Researcher: The target is a DUF4129 domain-containing protein from Candidatus Lokiarchaeota, possibly just one domain of it: MAKKKKGKSTGQSFDLSGKLKNIQTLVLTKRPKEAIAYQYMLFTMICGMKYREAKHPSQSIRDFAMTMVRNHSLNPANVYPFVQEVEHIIYGGRQPDNEAYQRSLERFGEVFREITGKKLPKL

The starting design is a 68-residue minibinder: MPSRRERRRRAERRFEEIYDGIFDFEDAAAAGRATPESTRRYIRLLRRLPGDPDSAPETAEAILRRAQ

Predicted complex (target, then binder):
Amino acid sequence: MAKKKKGKSTGQSFDLSGKLKNIQTLVLTKRPKEAIAYQYMLFTMICGMKYREAKHPSQSIRDFAMTMVRNHSLNPANVYPFVQEVEHIIYGGRQPDNEAYQRSLERFGEVFREITGKKLPKL
Amino acid sequence: MPSRRERRRRAERRFEEIYDGIFDFEDAAAAGRATPESTRRYIRLLRRLPGDPDSAPETAEAILRRAQ
Repeated sequence: MAKKKKGKSTGQSFDLSGKLKNIQTLVLTKRPKEAIAYQYMLFTMICGMKYREAKHPSQSIRDFAMTMVRNHSLNPANVYPFVQEVEHIIYGGRQPDNEAYQRSLERFGEVFREITGKKLPKL
Repeated sequence: MPSRRERRRRAERRFEEIYDGIFDFEDAAAAGRATPESTRRYIRLLRRLPGDPDSAPETAEAILRRAQ
């Protein structure tokens, strides 16, 4: 089994459920900007696990997303708006309000379902 | 003077590096291998992010609690 960077898990103990709950913990501790960025980092991890394709450091956030859509037939109507919001968080200084966080979570949930085949657990 | 594109790429890489450290700590905590030193490092990483730095110990404590 080949080891992949960024999509690595500590093997069979990778705790996706715990990481999903950590998104809610960030929101509950007044860190919604961090929660949205966390969703993106999980996106790269689940893509790495499913497709065995790690994000390369030379790829921008957008480059990686475009590659995933092209190579794995993800729905661009779900992926691109989600990634665009993440870019806004990383480049912009605006704090997301509750509505922006909820939109991001909904978009991440659709992307999560496309990749894993499973509904995002309630957070 | 770096271009806007170069500044954005640097911001992305820095952000990803911070989150790599955050995920490493969370993985270790989930495996029962968090230490006081790694927890202090995690709090420092959280303080580099835009959230309230004074809440970072609270976030760390909540993460550790959920890992159990």

How does it sit?

Modeller: Its first helix lays F15, Y19 and F23 across target A37, Y38, M41, L42, M45 and I90, with charged residues alongside. The second helix and following loop meet target R31, K33 and E34, while the third helix runs past target K21, N22, T25 and T29. Every structure here, and every gain, loss or tie, is computed rather than measured.

Researcher: Binder E12 packs against and hydrogen-bonds to target I61 and Y91, and L46's backbone bonds to target R31. Give me a call on E to I at position 12 with L to F at 46: keep, cut or indifferent?

Modeller: Cut; predicted binding worsens greatly, and no reliable pose emerges. Isoleucine cannot make glutamate's hydrogen bonds, though either substitution could be responsible.

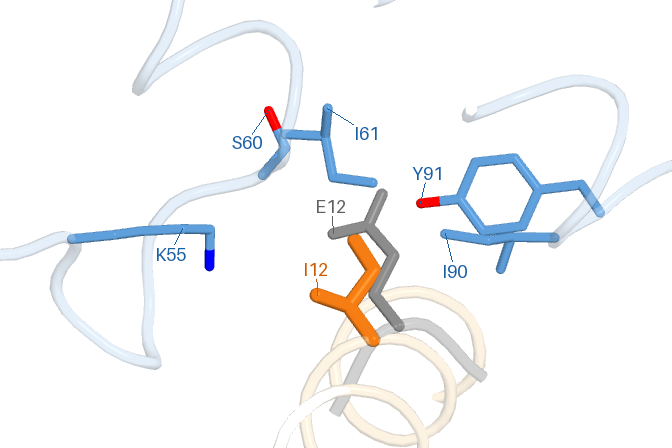
E to I at position 12 near target S60, I61 and Y91, with the old side chain gray, the new orange and target residues blue. Only one of the repeated predictions is pictured each time, with dashes for its possible hydrogen bonds; the discussion ignores those that don't recur across predictions.

Researcher: Binder F23 rests on target Y38, M41, L42 and M45. True or false: F to Q at position 23, with L to I at 46, strengthens binding.

Modeller: False; predicted binding gets much weaker, with no dependable placement. A polar amide probably suits that greasy patch poorly, but its effect isn't isolated.

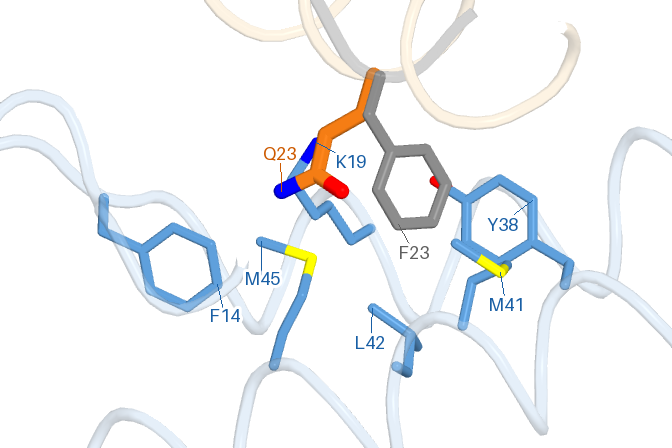
F to Q at position 23, overlaid on the parent's pose, with target Y38, M41, L42 and M45.

Researcher: Back to the binder residues contacting target Y91 and R31. True or false: E to Q at position 12 with L to K at 46 would outperform the parent sequence.

Modeller: False, it is expected to underperform badly, and its pose is uncertain. Glutamine keeps the length without the charge, which may matter, as may the lysine.

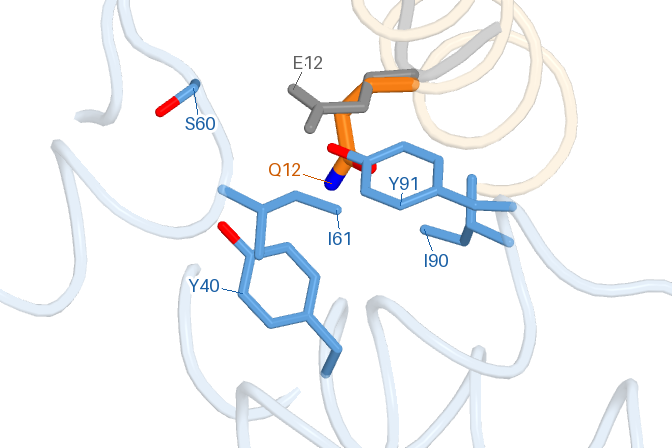
E to Q at position 12, overlaid on the parent's pose, with target S60, I61 and Y91.

Researcher: Binder A30 just grazes target D15. With A to F at position 30, would the complex be more or less stable?

Modeller: Less stable, by prediction. The ring reaches target N22, but binder E16 loses its packing on target M41, and binder R8 nears the like-charged target R62. The bulk may shift the helix.

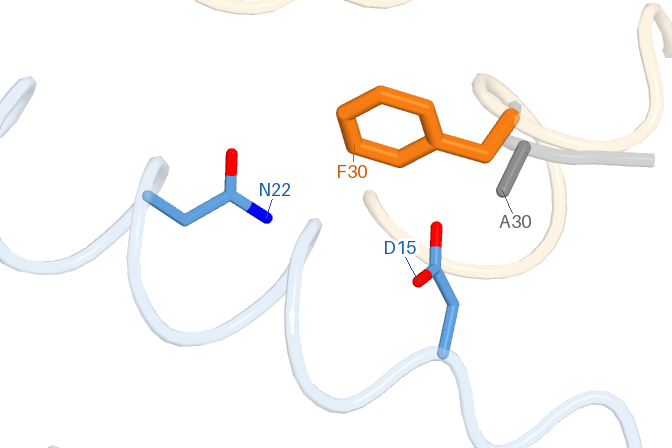
A to F at position 30, with target D15 and N22.

Researcher: Binder D20 brushes target M41. True or false: D to N at position 20 weakens binding.

Modeller: False; predicted binding barely shifts. Asparagine makes the same glancing contact, so this charge seems unimportant.

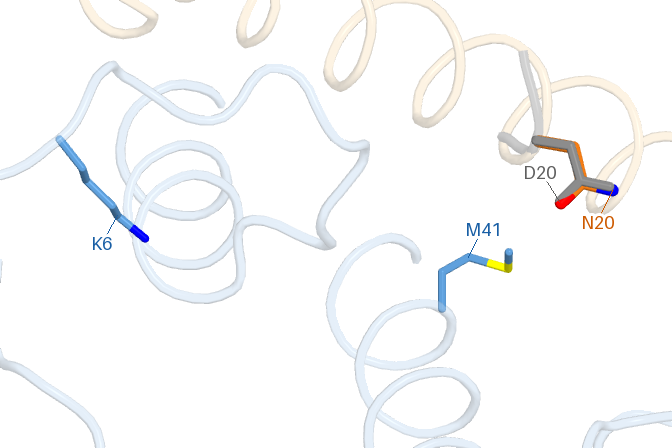
D to N at position 20, with target K6 and M41.

Researcher: Binder F15 lies against target A37 and I90, and A30 beside target D15. True or false: F to T at position 15 with A to R at 30 would favor binding.

Modeller: False; the mutant is predicted to disfavor it strongly and has no convincing pose. Threonine probably cannot fill the ring's space, though the arginine may contribute.

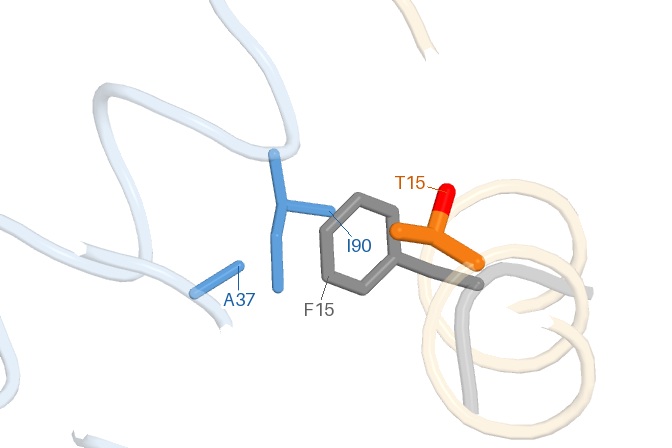
F to T at position 15, overlaid on the parent's pose, with target A37 and I90.

Researcher: Binder E12 bonds to target I61 and Y91, and S55 to target R31. Your call on E to D at position 12 with S to Q at 55?

Modeller: Cut; modelled binding falls sharply, leaving no trustworthy pose. Aspartate keeps the charge but may be too short. Glutamine's added length is another suspect.

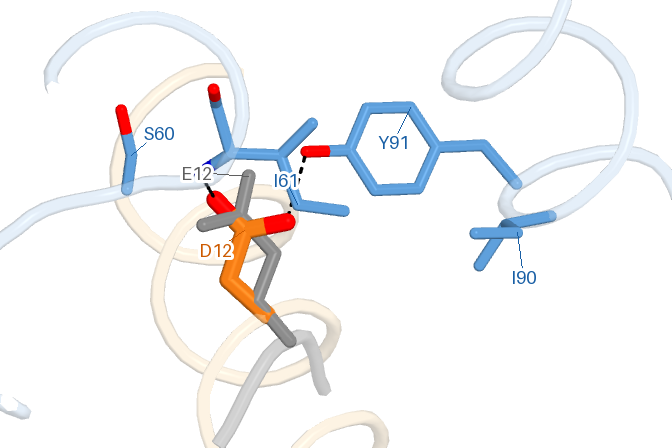
E to D at position 12, with target S60, I61 and Y91.

Researcher: Binder E16 packs on target M41 and forms a salt bridge with target K55. True or false: E to N at position 16 strengthens binding.

Modeller: False; it is predicted to weaken. Asparagine hardly reaches either partner, suggesting that length and negative charge are useful here.

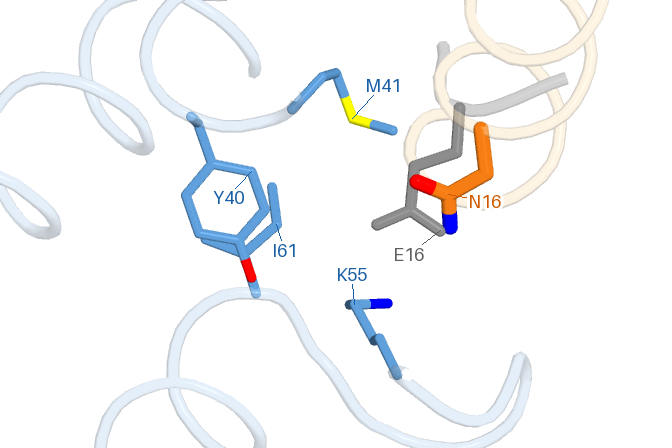
E to N at position 16, with target M41 and K55.

Researcher: Take that glutamate again, plus binder I63, which rests on target N22 and T25. True or false: E to R at position 16 with I to K at 63 would beat the parent sequence.

Modeller: False, it is expected to trail far behind, without a credible pose. Arginine may repel target K55, and lysine may disrupt the third helix's packing.

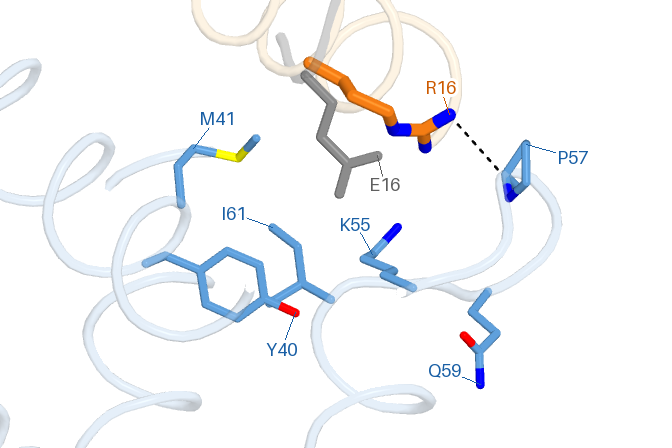
E to R at position 16, with target M41, K55 and I61.

Researcher: Binder A62 scarcely reaches target T25. Would A to R at position 62 make the complex more or less stable?

Modeller: Much more stable in the prediction, so this becomes the parent sequence. Arginine packs on target T25 and T29. Binder T59 also gains packing on target T29, and binder D27 bonds to target D15's backbone. The long side chain probably fills a gap that alanine leaves open.

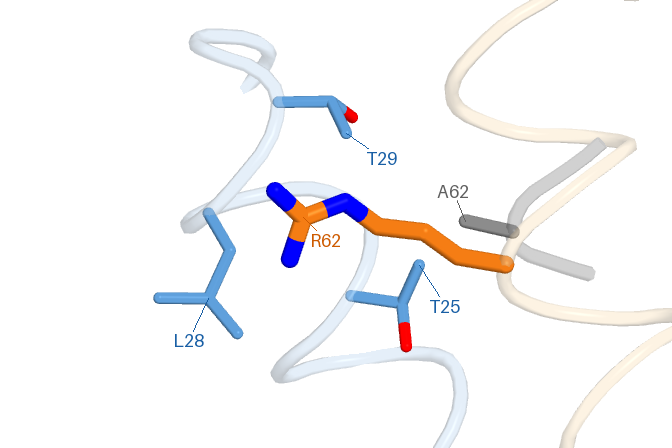
A to R at position 62, with target T25, L28 and T29.

Researcher: Binder D52, in the loop, bonds through its backbone to target R31. True or false: D to N at position 52 weakens binding.

Modeller: False; computed binding hardly moves, so the parent sequence stays. The bond persists, presumably because it doesn't need the side chain.

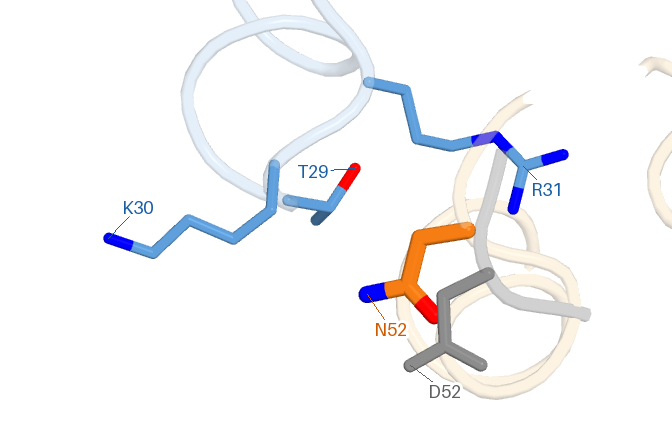
D to N at position 52, with target T29, K30 and R31.

Researcher: Binder Y19 packs on target A37, Y38 and M41 and bonds to target E34's backbone. True or false: Y to F at position 19, together with D to N at 52, would favor binding.

Modeller: True, as predicted, and both enter the parent sequence. Phenylalanine keeps the packing without that bond, while N52 now bonds to target K30 and E34. Since asparagine alone is neutral, the gain likely comes from phenylalanine or the pairing. Burying the hydroxyl may cost more than its bond repays.

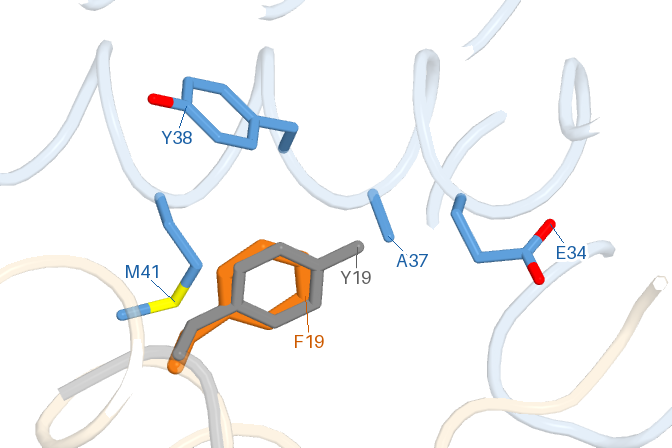
Y to F at position 19, with target E34, A37, Y38 and M41.

Researcher: Binder T59 hydrogen-bonds to target T29. T to I at position 59: keep, cut or indifferent?

Modeller: Indifferent; predicted binding is flat, so threonine stays. Isoleucine packs on target T25, T29 and R31, while binder S55 loses its hold on target T29. The gains and losses seem to cancel.

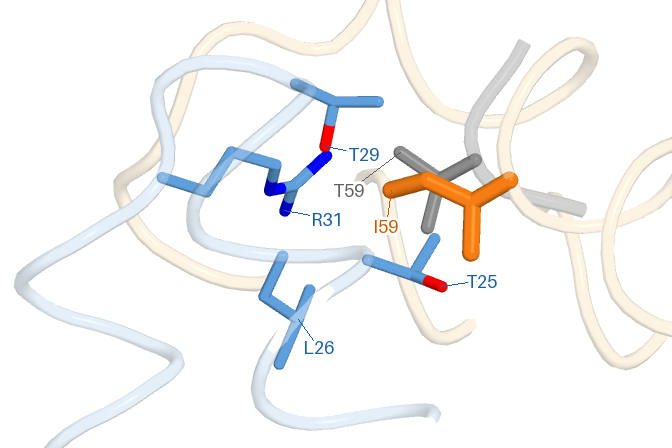
T to I at position 59, with target T25, T29 and R31.

Researcher: Binder R8 leans on target Y91, while R66 packs on target K21 and bonds to target N22. True or false: R to H at position 8 with R to N at 66 strengthens binding.

Modeller: False; predicted binding is essentially unchanged, and the parent sequence stands. Histidine still meets target Y91, and asparagine bonds to target T25 instead. These outer positions appear tolerant.

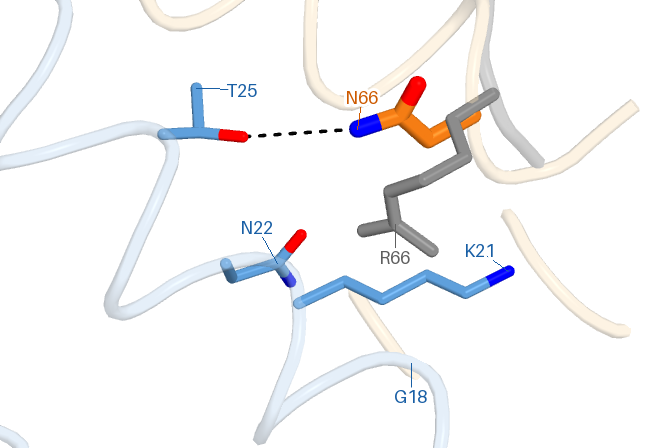
R to N at position 66, with target K21, N22 and T25.

Researcher: Binder F15 still covers target A37 and I90. True or false: F to Q at position 15 would outperform the parent sequence.

Modeller: False, it is predicted to fall far short, with no reliable placement. This substitution stands alone and, like the threonine mutant, suggests the patch needs a large hydrophobic group.

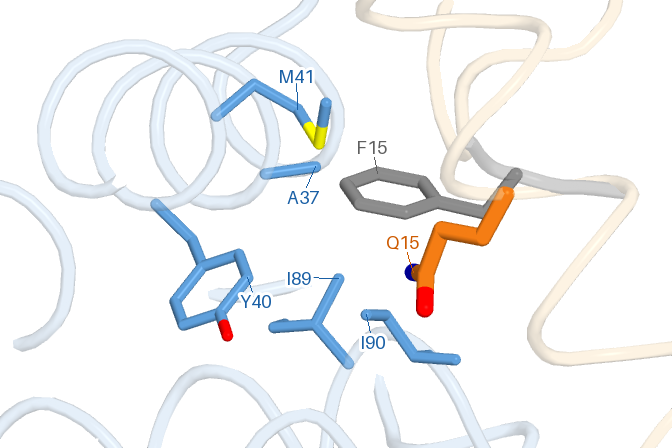
F to Q at position 15, overlaid on the parent's pose, with target A37 and I90.

Researcher: Binder D20 now has no consistent partner, and P50 rests on target K33. With D to T at position 20 and P to E at 50, is the complex more or less stable?

Modeller: Far less stable, as modelled. Threonine finds no steady partner, glutamate only skims target K33, and binder N52 loses its bond to target E34. Proline may hold the loop in shape, though threonine could also unsettle the first helix.

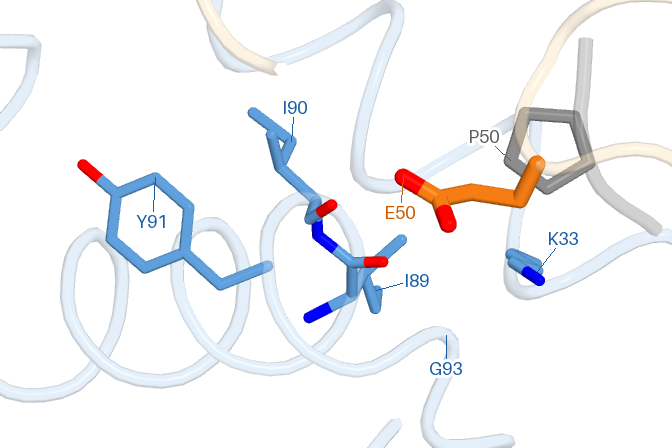
P to E at position 50, with target K33, I90 and Y91.

Researcher: Binder R8 meets target Y91, and F23 spans target K19, Y38, M41, L42 and M45. True or false: R to I at position 8 with F to L at 23 weakens binding.

Modeller: True, predicted binding becomes much weaker. Isoleucine still meets target Y91, but leucine retains only target Y38 and M41. The smaller footprint is the likelier cause, though it isn't tested alone.

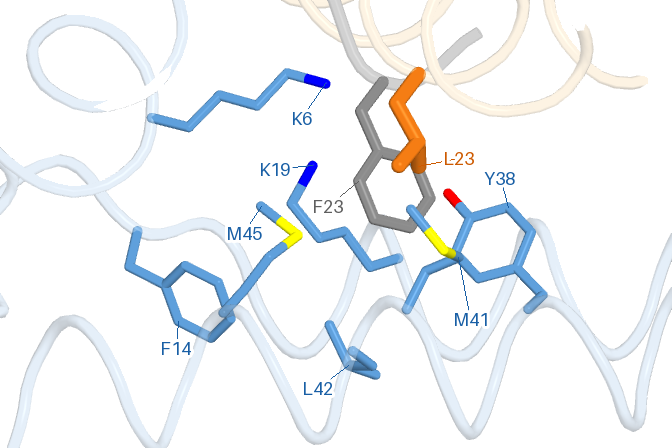
F to L at position 23, with target K19, Y38, M41, L42 and M45.

Researcher: Consider binder R8 on target Y91 again, and L46's backbone bond to target R31. True or false: R to E at position 8 with L to A at 46 would favor binding.

Modeller: False; it is expected to disfavor binding. Both contacts survive, so they don't explain the drop. Binder F23 does lose touch with target K19, perhaps because removing leucine loosens the binder's fold.

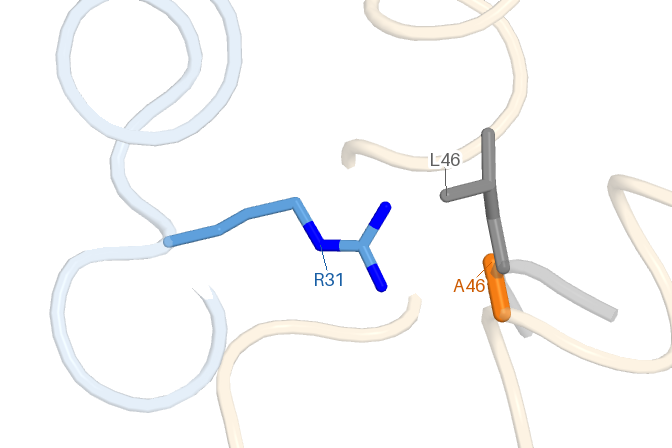
L to A at position 46, with target R31.

Researcher: Binder F19 packs on target A37, Y38 and M41, and A56 grazes target R31. Your call on F to Y at position 19 with A to N at 56?

Modeller: Cut; predicted binding worsens greatly. Tyrosine regains its bond to target E34 and asparagine bonds to target R31, yet binder N52 loses its bond to target E34. This fits a preference for phenylalanine, though N56 may share the blame.

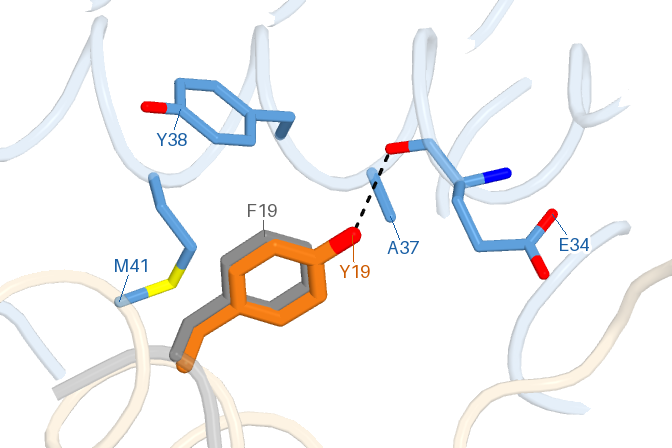
F to Y at position 19, with target E34, A37, Y38 and M41.

Researcher: Which design comes out best overall?

Modeller: The one carrying Y to F at position 19, D to N at 52 and A to R at 62. It has a confident modelled interface and is predicted to bind far better than the start: MPSRRERRRRAERRFEEIFDGIFDFEDAAAAGRATPESTRRYIRLLRRLPGNPDSAPETAERILRRAQ

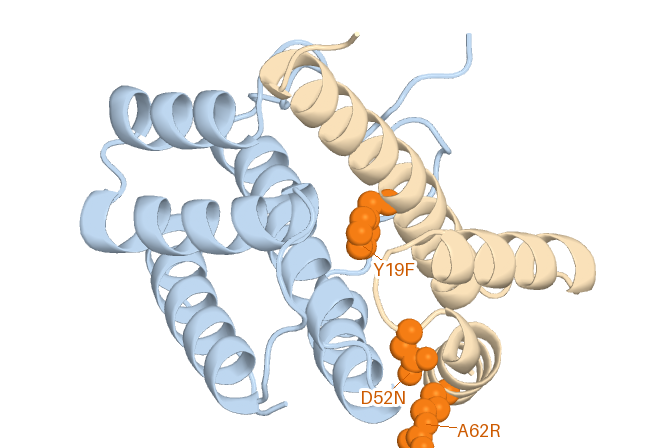
The final complex, with the target pale blue, the binder pale orange and side chains that differ from the start as orange spheres.

Researcher: So what does this target want from a binder?

Modeller: The predictions favor phenylalanines at binder positions 15, 19 and 23, covering the hydrophobic surface from target I90 to M45. They favor glutamate at binder 16, facing target K55, and a long side chain such as arginine at binder 62, against target T25 and T29. Binder E12, which bonds to target I61 and Y91, looks worth keeping, as do L46 and P50, although evidence for these and F23 comes only from paired substitutions.

Binder positions 8, 20, 52, 59 and 66 accept at least some change. The predictions argue against smaller or polar replacements for the rings, a bulky aromatic at binder 30, and shortening or reversing the charge at binder 16. Here, filling space along the target's surface appears more dependable than adding a hydrogen bond.